Researcher: The target is a thioesterase from Oceanotoga teriensis: MHEVLENIKDEFMKEHNFEFQLNSELYYWTETNLNLKYQVLSTSSLIEYVHKCGFEIIKPYLTEKMVCVVSKTNFEHISITPQGFKVYVKLKVSKIIGNTILFEGEAFDEINKIAQFSFERKVISKKTLERKSLEKLNKLN

The starting binder is a nanobody, numbered sequentially along its chain: QVQLQESGGGLVQPGGSLRLSCAASGSIASLDMLGWYRQPPGKQREWVATISRLGGYSYADSVKGRFAISRDNAKNTVYLQMNDLKPEDTAVYYCNAMKGGKESWGQGTQVTVSS

Computed backbone of the complex, before any changes:
Amino acid sequence: MHEVLENIKDEFMKEHNFEFQLNSELYYWTETNLNLKYQVLSTSSLIEYVHKCGFEIIKPYLTEKMVCVVSKTNFEHISITPQGFKVYVKLKVSKIIGNTILFEGEAFDEINKIAQFSFERKVISKKTLERKSLEKLNKLN
Amino acid sequence: QVQLQESGGGLVQPGGSLRLSCAASGSIASLDMLGWYRQPPGKQREWVATISRLGGYSYADSVKGRFAISRDNAKNTVYLQMNDLKPEDTAVYYCNAMKGGKESWGQGTQVTVSS
Repeated sequence: MHEVLENIKDEFMKEHNFEFQLNSELYYWTETNLNLKYQVLSTSSLIEYVHKCGFEIIKPYLTEKMVCVVSKTNFEHISITPQGFKVYVKLKVSKIIGNTILFEGEAFDEINKIAQFSFERKVISKKTLERKSLEKLNKLN
Repeated sequence: QVQLQESGGGLVQPGGSLRLSCAASGSIASLDMLGWYRQPPGKQREWVATISRLGGYSYADSVKGRFAISRDNAKNTVYLQMNDLKPEDTAVYYCNAMKGGKESWGQGTQVTVSS
């Protein structure tokens, strides 16, 4: 655990760049009977994508016995992105405190900034996660 | 554990270009991170660029806009395209791979930028 956290410091303040094309229903804002002429990027899908990007940065440092869970997200979705646009995510590890990794980032489409955010991931053992899950499963037994 | 072998180094004039290749002994598709580091004469090894399994990339400020990292999973090879080379880019360049908290390093290839 301590060695993993020390090695993750190598990512400190490195700017990572990710991108995707907005051409999939997985990313569209969908609610019943919207009937939009143009599909648009959903906030929840962008948040999920950004969380994945954070995992991609940390995953190389994790052993098979470790997981990296999101524990806090602060997210502002500033501008609408229509279908067909490319979305760019810039993301960095801005702070490491104990087992907590703070990420900060921004997202853009081809026209302007569309989001800004920060979130935390906690590095924990799979054994701890499984034990805590079992404890909850057993509480109303 | 993957074995890594760099190639493509050499002597080049300032402003010139080189492409480094790093051949892996096994599949790079499953590696979490691939990258390049360099060790200038008399200095510590320093980070240059990384590319993640799913295509995320990052560059050191000193090489942004001049260097481009890429990967070819079919050929199990990672590349570093180096353009607008400067004397300060002179170094031994090392390929690096990471999976599950473990690193693998190549032997290095010499790049010399001199008039």

Modeller: All structures here, and all verdicts on whether a swap helps or harms binding, are computed rather than measured.

Researcher: The first trial gives the binder tryptophan in place of Thr50 in CDR2 and methionine in place of Gly101 in CDR3. What happens?

Modeller: Predicted affinity is far lower. Binder Thr50 only grazes target His16, while Gly101 makes a backbone-to-backbone hydrogen bond with target Pro60. The variant cannot be placed reliably on the target. Added bulk may be the trouble, but either swap could be responsible.

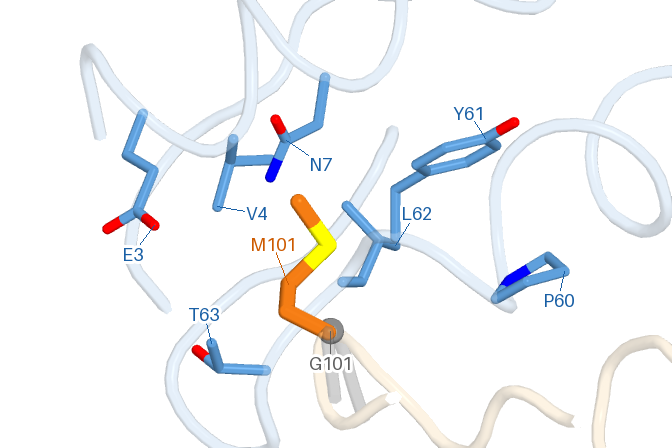
Methionine in place of Gly101, overlaid on the earlier pose near target Pro60 and Tyr61, with the old side chain gray, the new one orange and target residues blue. In every panel, a dashed line is a polar contact in that particular model; the text goes by what most predictions agree on, which may be fewer bonds.

Researcher: What about serine in place of Asp32 in CDR1, with alanine in place of Gly101?

Modeller: That is a much poorer predicted binder than the start. Binder Asp32 rests against target Lys59 and Pro60 and forms a salt bridge with the lysine. Serine lacks that charge, which may contribute, though the variant has no dependable pose to inspect.

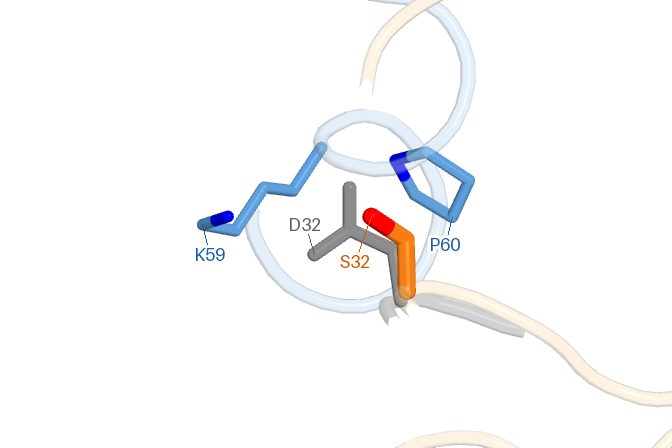
Serine in place of Asp32, overlaid on the earlier pose beside target Lys59 and Pro60.

Researcher: And proline in place of Asp32, alone?

Modeller: The modelled interaction gets much weaker, and no convincing pose emerges. Proline cannot pair with target Lys59 as aspartate does, and it also constrains the backbone, so lost charge or altered loop shape could explain this.

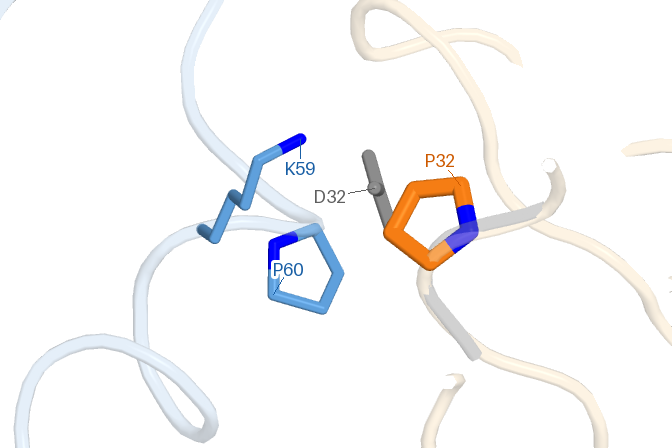
Proline in place of Asp32, overlaid on the earlier pose beside target Lys59 and Pro60.

Researcher: Next is isoleucine in place of Ser58 in CDR2, with methionine in place of Gly101.

Modeller: It is far inferior by the score. Binder Ser58 lies against target His16 and hydrogen-bonds to the backbone of target Glu15, which isoleucine's side chain cannot do. The variant's placement is uncertain, and the two swaps' effects cannot be separated.

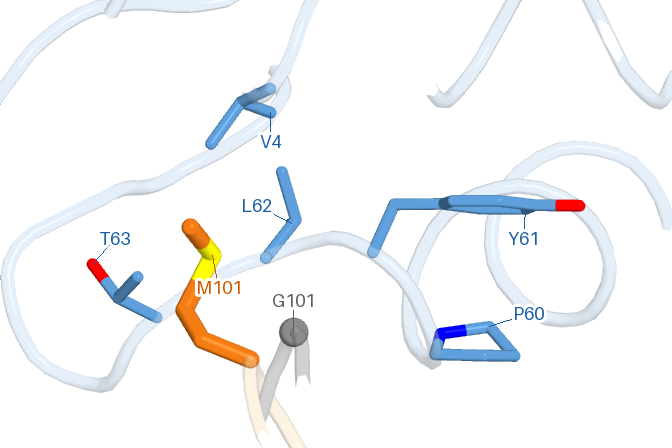
Methionine in place of Gly101, overlaid on the earlier pose near target Val4 and Pro60 through Thr63.

Researcher: How does glycine in place of Asp32 fare with isoleucine in place of Tyr57 in CDR2?

Modeller: Predicted affinity is much lower, so the start remains the working design. Binder Tyr57 leans on target Asn17, and their backbones share a hydrogen bond. The variant gives up both that aromatic ring and the charge facing target Lys59. Either might matter, but there is no trustworthy pose to consult.

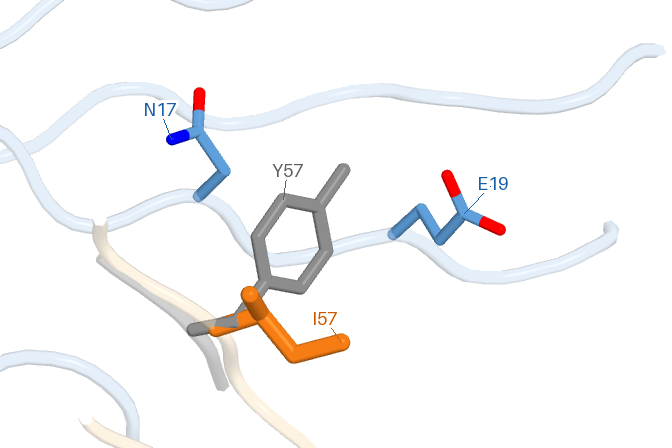
Isoleucine in place of Tyr57, overlaid on the earlier pose beside target Asn17 and Glu19.

Researcher: What does tryptophan in place of Tyr57 do?

Modeller: The modelled interaction gets much stronger, and this becomes the working design. Binder Trp57 keeps the backbone pairing with target Asn17, adds further hydrogen bonding to it, and extends its packing to target Phe18 and Glu19. The larger ring probably covers this strand better. Elsewhere, binder Arg53 gains a salt bridge with target Glu56.

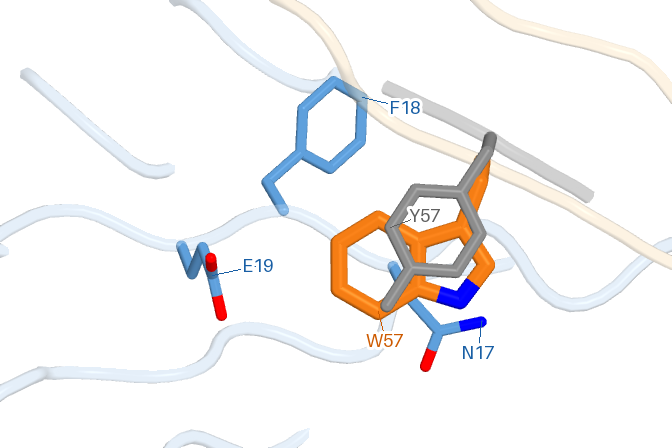
Tryptophan in place of Tyr57, with target Asn17, Phe18 and Glu19.

Researcher: On that design, what about aspartate in place of Ser30 in CDR1 and alanine in place of Gly101?

Modeller: The result is a far poorer predicted binder. Binder Ser30 has no lasting contact with the target, and Gly101 bonds to target Pro60 through its backbone, which alanine could also do. The variant lacks a reliable pose, and the contacts do not explain the loss.

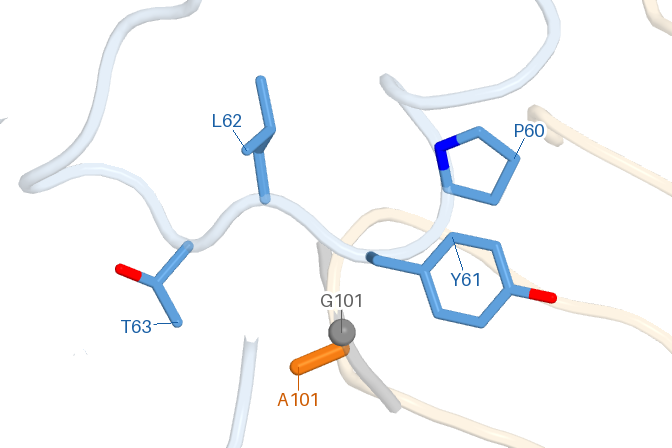
Alanine in place of Gly101, overlaid on the earlier pose near target Pro60 through Thr63.

Researcher: Suppose CDR2 takes phenylalanine in place of Leu54 and asparagine in place of Gly56.

Modeller: By the score, that is greatly inferior to the working design. Binder Leu54 sits against target Phe18 and Glu56, and binder Gly56 skims target Asn17 and Phe18. Both replacements are larger, and losing glycine may strain the loop, but without a credible pose the cause stays open.

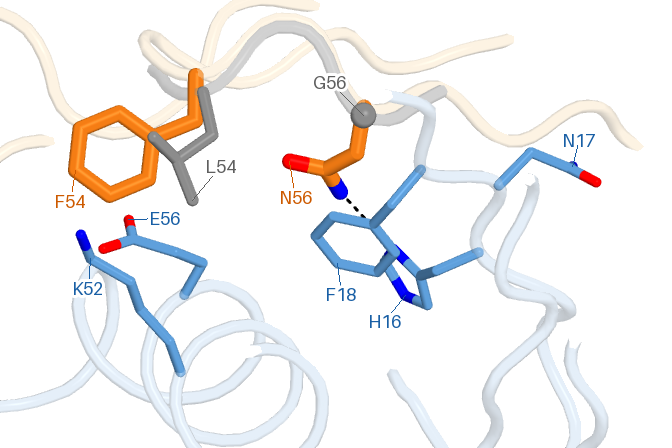
Phenylalanine in place of Leu54 and asparagine in place of Gly56, with target Asn17, Phe18 and Glu56.

Researcher: And arginine in place of Met33 in CDR1, with serine in place of Gly100 in CDR3?

Modeller: Predicted affinity is higher, and both swaps join the working design. Binder Arg33 keeps methionine's packing against target Pro60, adding a salt bridge to target Glu11 and a hydrogen bond to target Tyr61. Binder Ser100, like glycine, only brushes target Pro60, Leu62 and Thr63, though it also reaches target Glu64. Binder Arg53 now presses against target Glu56 too. Arg33's long, charged side chain seems the likelier contributor, but this trial does not isolate it.

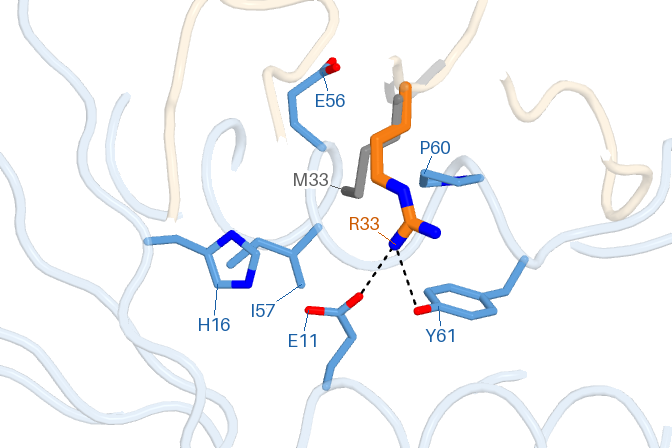
Arginine in place of Met33, with target Glu11, Pro60 and Tyr61.

Researcher: What comes of asparagine in place of Asp32 and lysine in place of Arg53 in CDR2?

Modeller: The modelled interaction gets weaker. Binder Asn32 still lies against target Lys59 and Pro60, but without the salt bridge. Binder Lys53 has a backbone hydrogen bond to target Glu56 instead of arginine's packing and salt bridge. New backbone bonds from binder Leu54 and Ser100 apparently do not make up for the lost charge pairs.

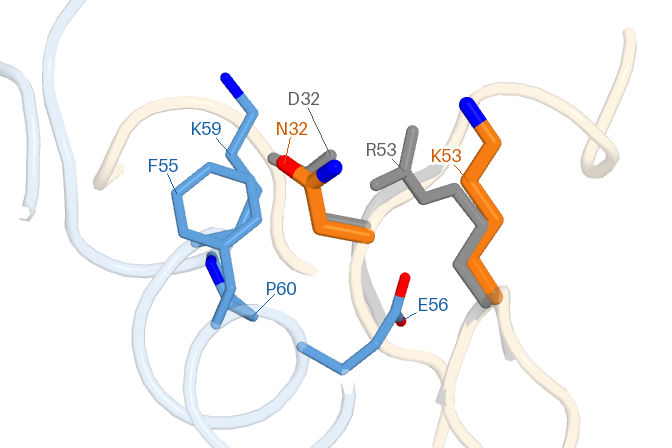
Asparagine in place of Asp32 and lysine in place of Arg53, with target Glu56, Lys59 and Pro60.

Researcher: How about asparagine in place of Ser52 in CDR2, with alanine in place of Gly101?

Modeller: This is a better predicted binder, and both swaps carry forward. Binder Ala101 retains the backbone bond to target Pro60 and now nestles against target Tyr61. Binder Asn52 stays in light contact with target Phe18 and Glu56 and also grazes target Ile57. Alanine's methyl group plausibly helps, yet the same swap appeared in two heavy losses, so its partners or the surrounding design seem to matter.

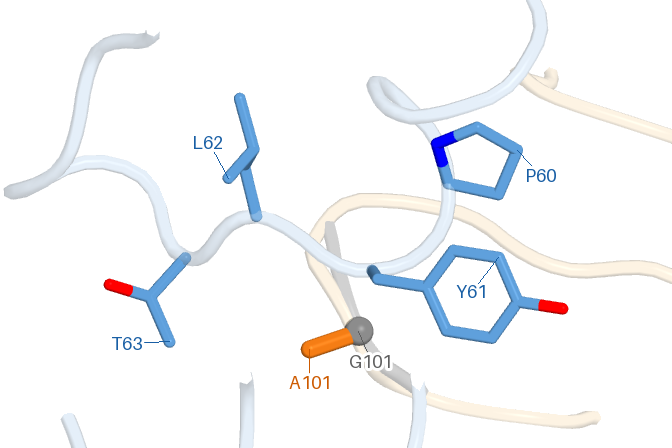
Alanine in place of Gly101, with target Pro60, Tyr61, Leu62 and Thr63.

Researcher: Now CDR1 takes glutamine in place of Asp32 and lysine in place of Arg33.

Modeller: Predicted affinity is lower. Binder Gln32 keeps the packing but loses the salt bridge to target Lys59. Binder Lys33 preserves arginine's contacts, though its positive charge sits close to target Lys14. Lost attraction, added repulsion or both could account for the drop.

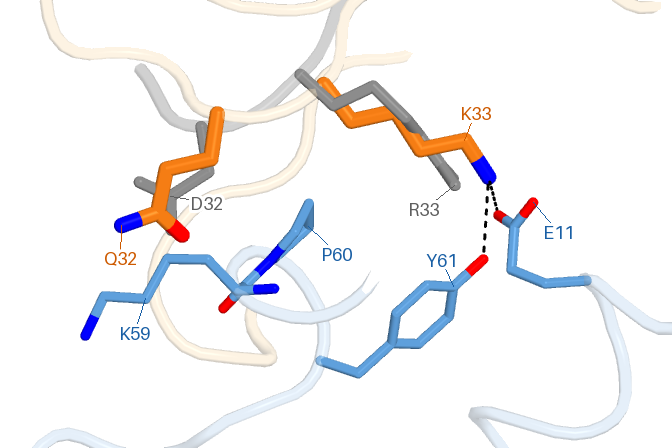
Glutamine in place of Asp32 and lysine in place of Arg33, with target Glu11, Lys59, Pro60 and Tyr61.

Researcher: What does glutamate in place of Ser58 do alone?

Modeller: It is inferior by the score. Binder Glu58 still rests on target His16 and now hydrogen-bonds to it, but serine's bond to the backbone of target Glu15 disappears. A short hydroxyl side chain seems better suited to reaching that backbone.

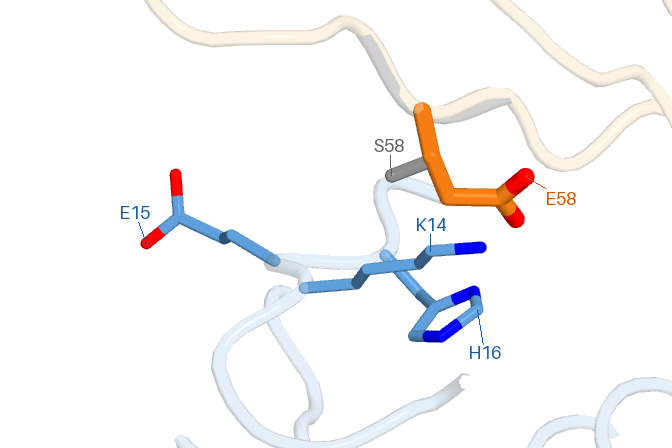
Glutamate in place of Ser58, with target Lys14, Glu15 and His16.

Researcher: And leucine in place of Arg53, with phenylalanine in place of Leu54?

Modeller: Together they make the modelled interaction weaker. Binder Leu53 loses the packing and salt bridge with target Glu56 and merely skims target Lys59. Binder Phe54 meets the same target residues that Leu54 does in the working design: Phe18, Tyr49, Lys52, Cys53 and Glu56. That points to the missing arginine, without proving it.

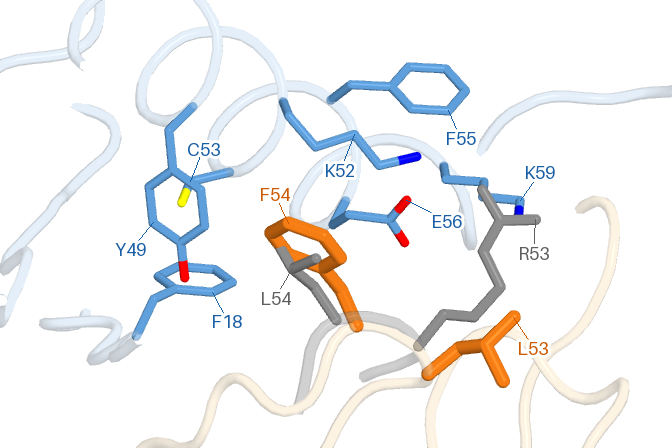
Leucine in place of Arg53 and phenylalanine in place of Leu54, with target Phe18, Tyr49, Glu56 and Lys59.

Researcher: What about phenylalanine in place of Arg33?

Modeller: Predicted affinity is far lower, and the variant has no clear placement. Phenylalanine's ring can supply neither the salt bridge to target Glu11 nor the hydrogen bond to target Tyr61. Since uncharged methionine holds a pose here, the ring's rigid bulk probably matters too.

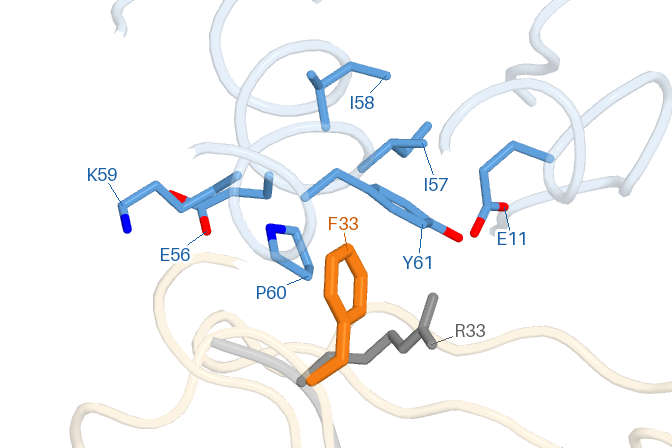
Phenylalanine in place of Arg33, overlaid on the earlier pose near target Glu11, Pro60 and Tyr61.

Researcher: How does serine in place of Trp57 fare with leucine in place of Ser100?

Modeller: It makes a poorer predicted binder. Binder Ser57 keeps the backbone pairing with target Asn17 but loses the extra hydrogen bonding and the packing along that strand. Binder Leu100 lies against target Glu64, as Ser100 now does. Binder Asn52 settles against target Phe18 and Glu56, apparently too little to replace the ring.

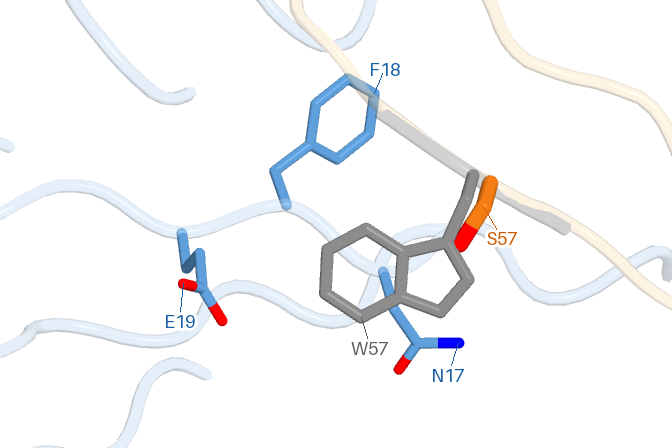
Serine in place of Trp57, with target Asn17, Phe18 and Glu19.

Researcher: And serine in place of Arg33, with valine in place of Asn52?

Modeller: The modelled interaction gets weaker. Binder Ser33 still meets target Pro60 but loses the links to target Glu11 and Tyr61. Binder Val52 gains packing against target Phe18, as does binder Ala101 against target Thr63, but the lost polar contacts probably outweigh these.

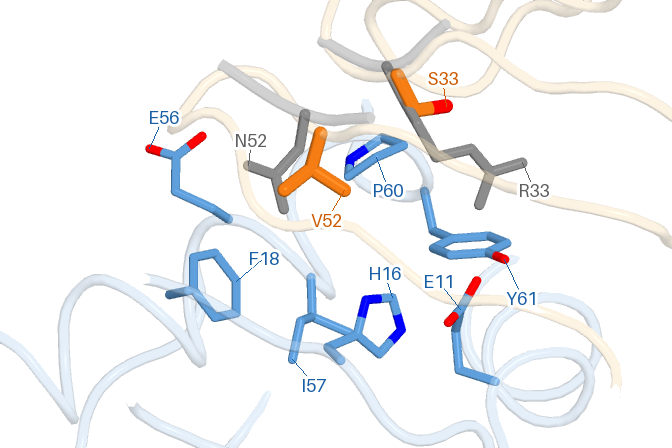
Serine in place of Arg33 and valine in place of Asn52, with target Glu11, Phe18, Pro60 and Tyr61.

Researcher: Which design is best overall?

Modeller: The working design, a far better predicted binder than the start, with a confidently modelled interface. It has arginine in place of Met33, asparagine in place of Ser52, tryptophan in place of Tyr57, serine in place of Gly100 and alanine in place of Gly101.

Its sequence is: QVQLQESGGGLVQPGGSLRLSCAASGSIASLDRLGWYRQPPGKQREWVATINRLGGWSYADSVKGRFAISRDNAKNTVYLQMNDLKPEDTAVYYCNAMKSAKESWGQGTQVTVSS

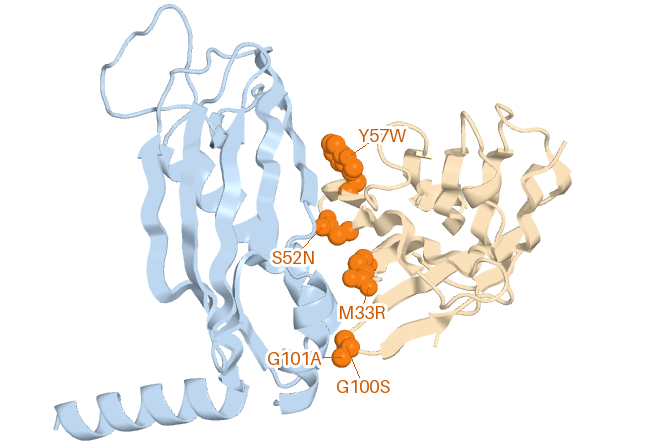
The whole final complex, target pale blue and binder pale orange, with side chains that differ from the start as orange spheres.

Researcher: What does this target want from a binder?

Modeller: Along the target's His16 to Glu19 strand, the predictions favor backbone pairing and a broad aromatic ring at binder position 57, where tryptophan is the only swap shown to help alone. Beside it, they favor a small hydrogen-bonding serine at 58.

Against the target's helices, they favor complementary charges: binder Asp32 with target Lys59, binder Arg33 with target Glu11, and binder Arg53 with target Glu56. Binder Leu54 supplies nonpolar packing nearby, while binder Met98 and Ala101 engage target Pro60 and Tyr61. In the framework, Trp47 meets target Lys14 and Lys64 pairs with target Glu15, though neither is varied, nor is Met98.

The predictions argue against proline at binder position 32, phenylalanine at 33 and glutamate at 58. Less certainly, because those swaps come in pairs, they disfavor removing the matched charges, shrinking position 57, or putting something as long as methionine at 101.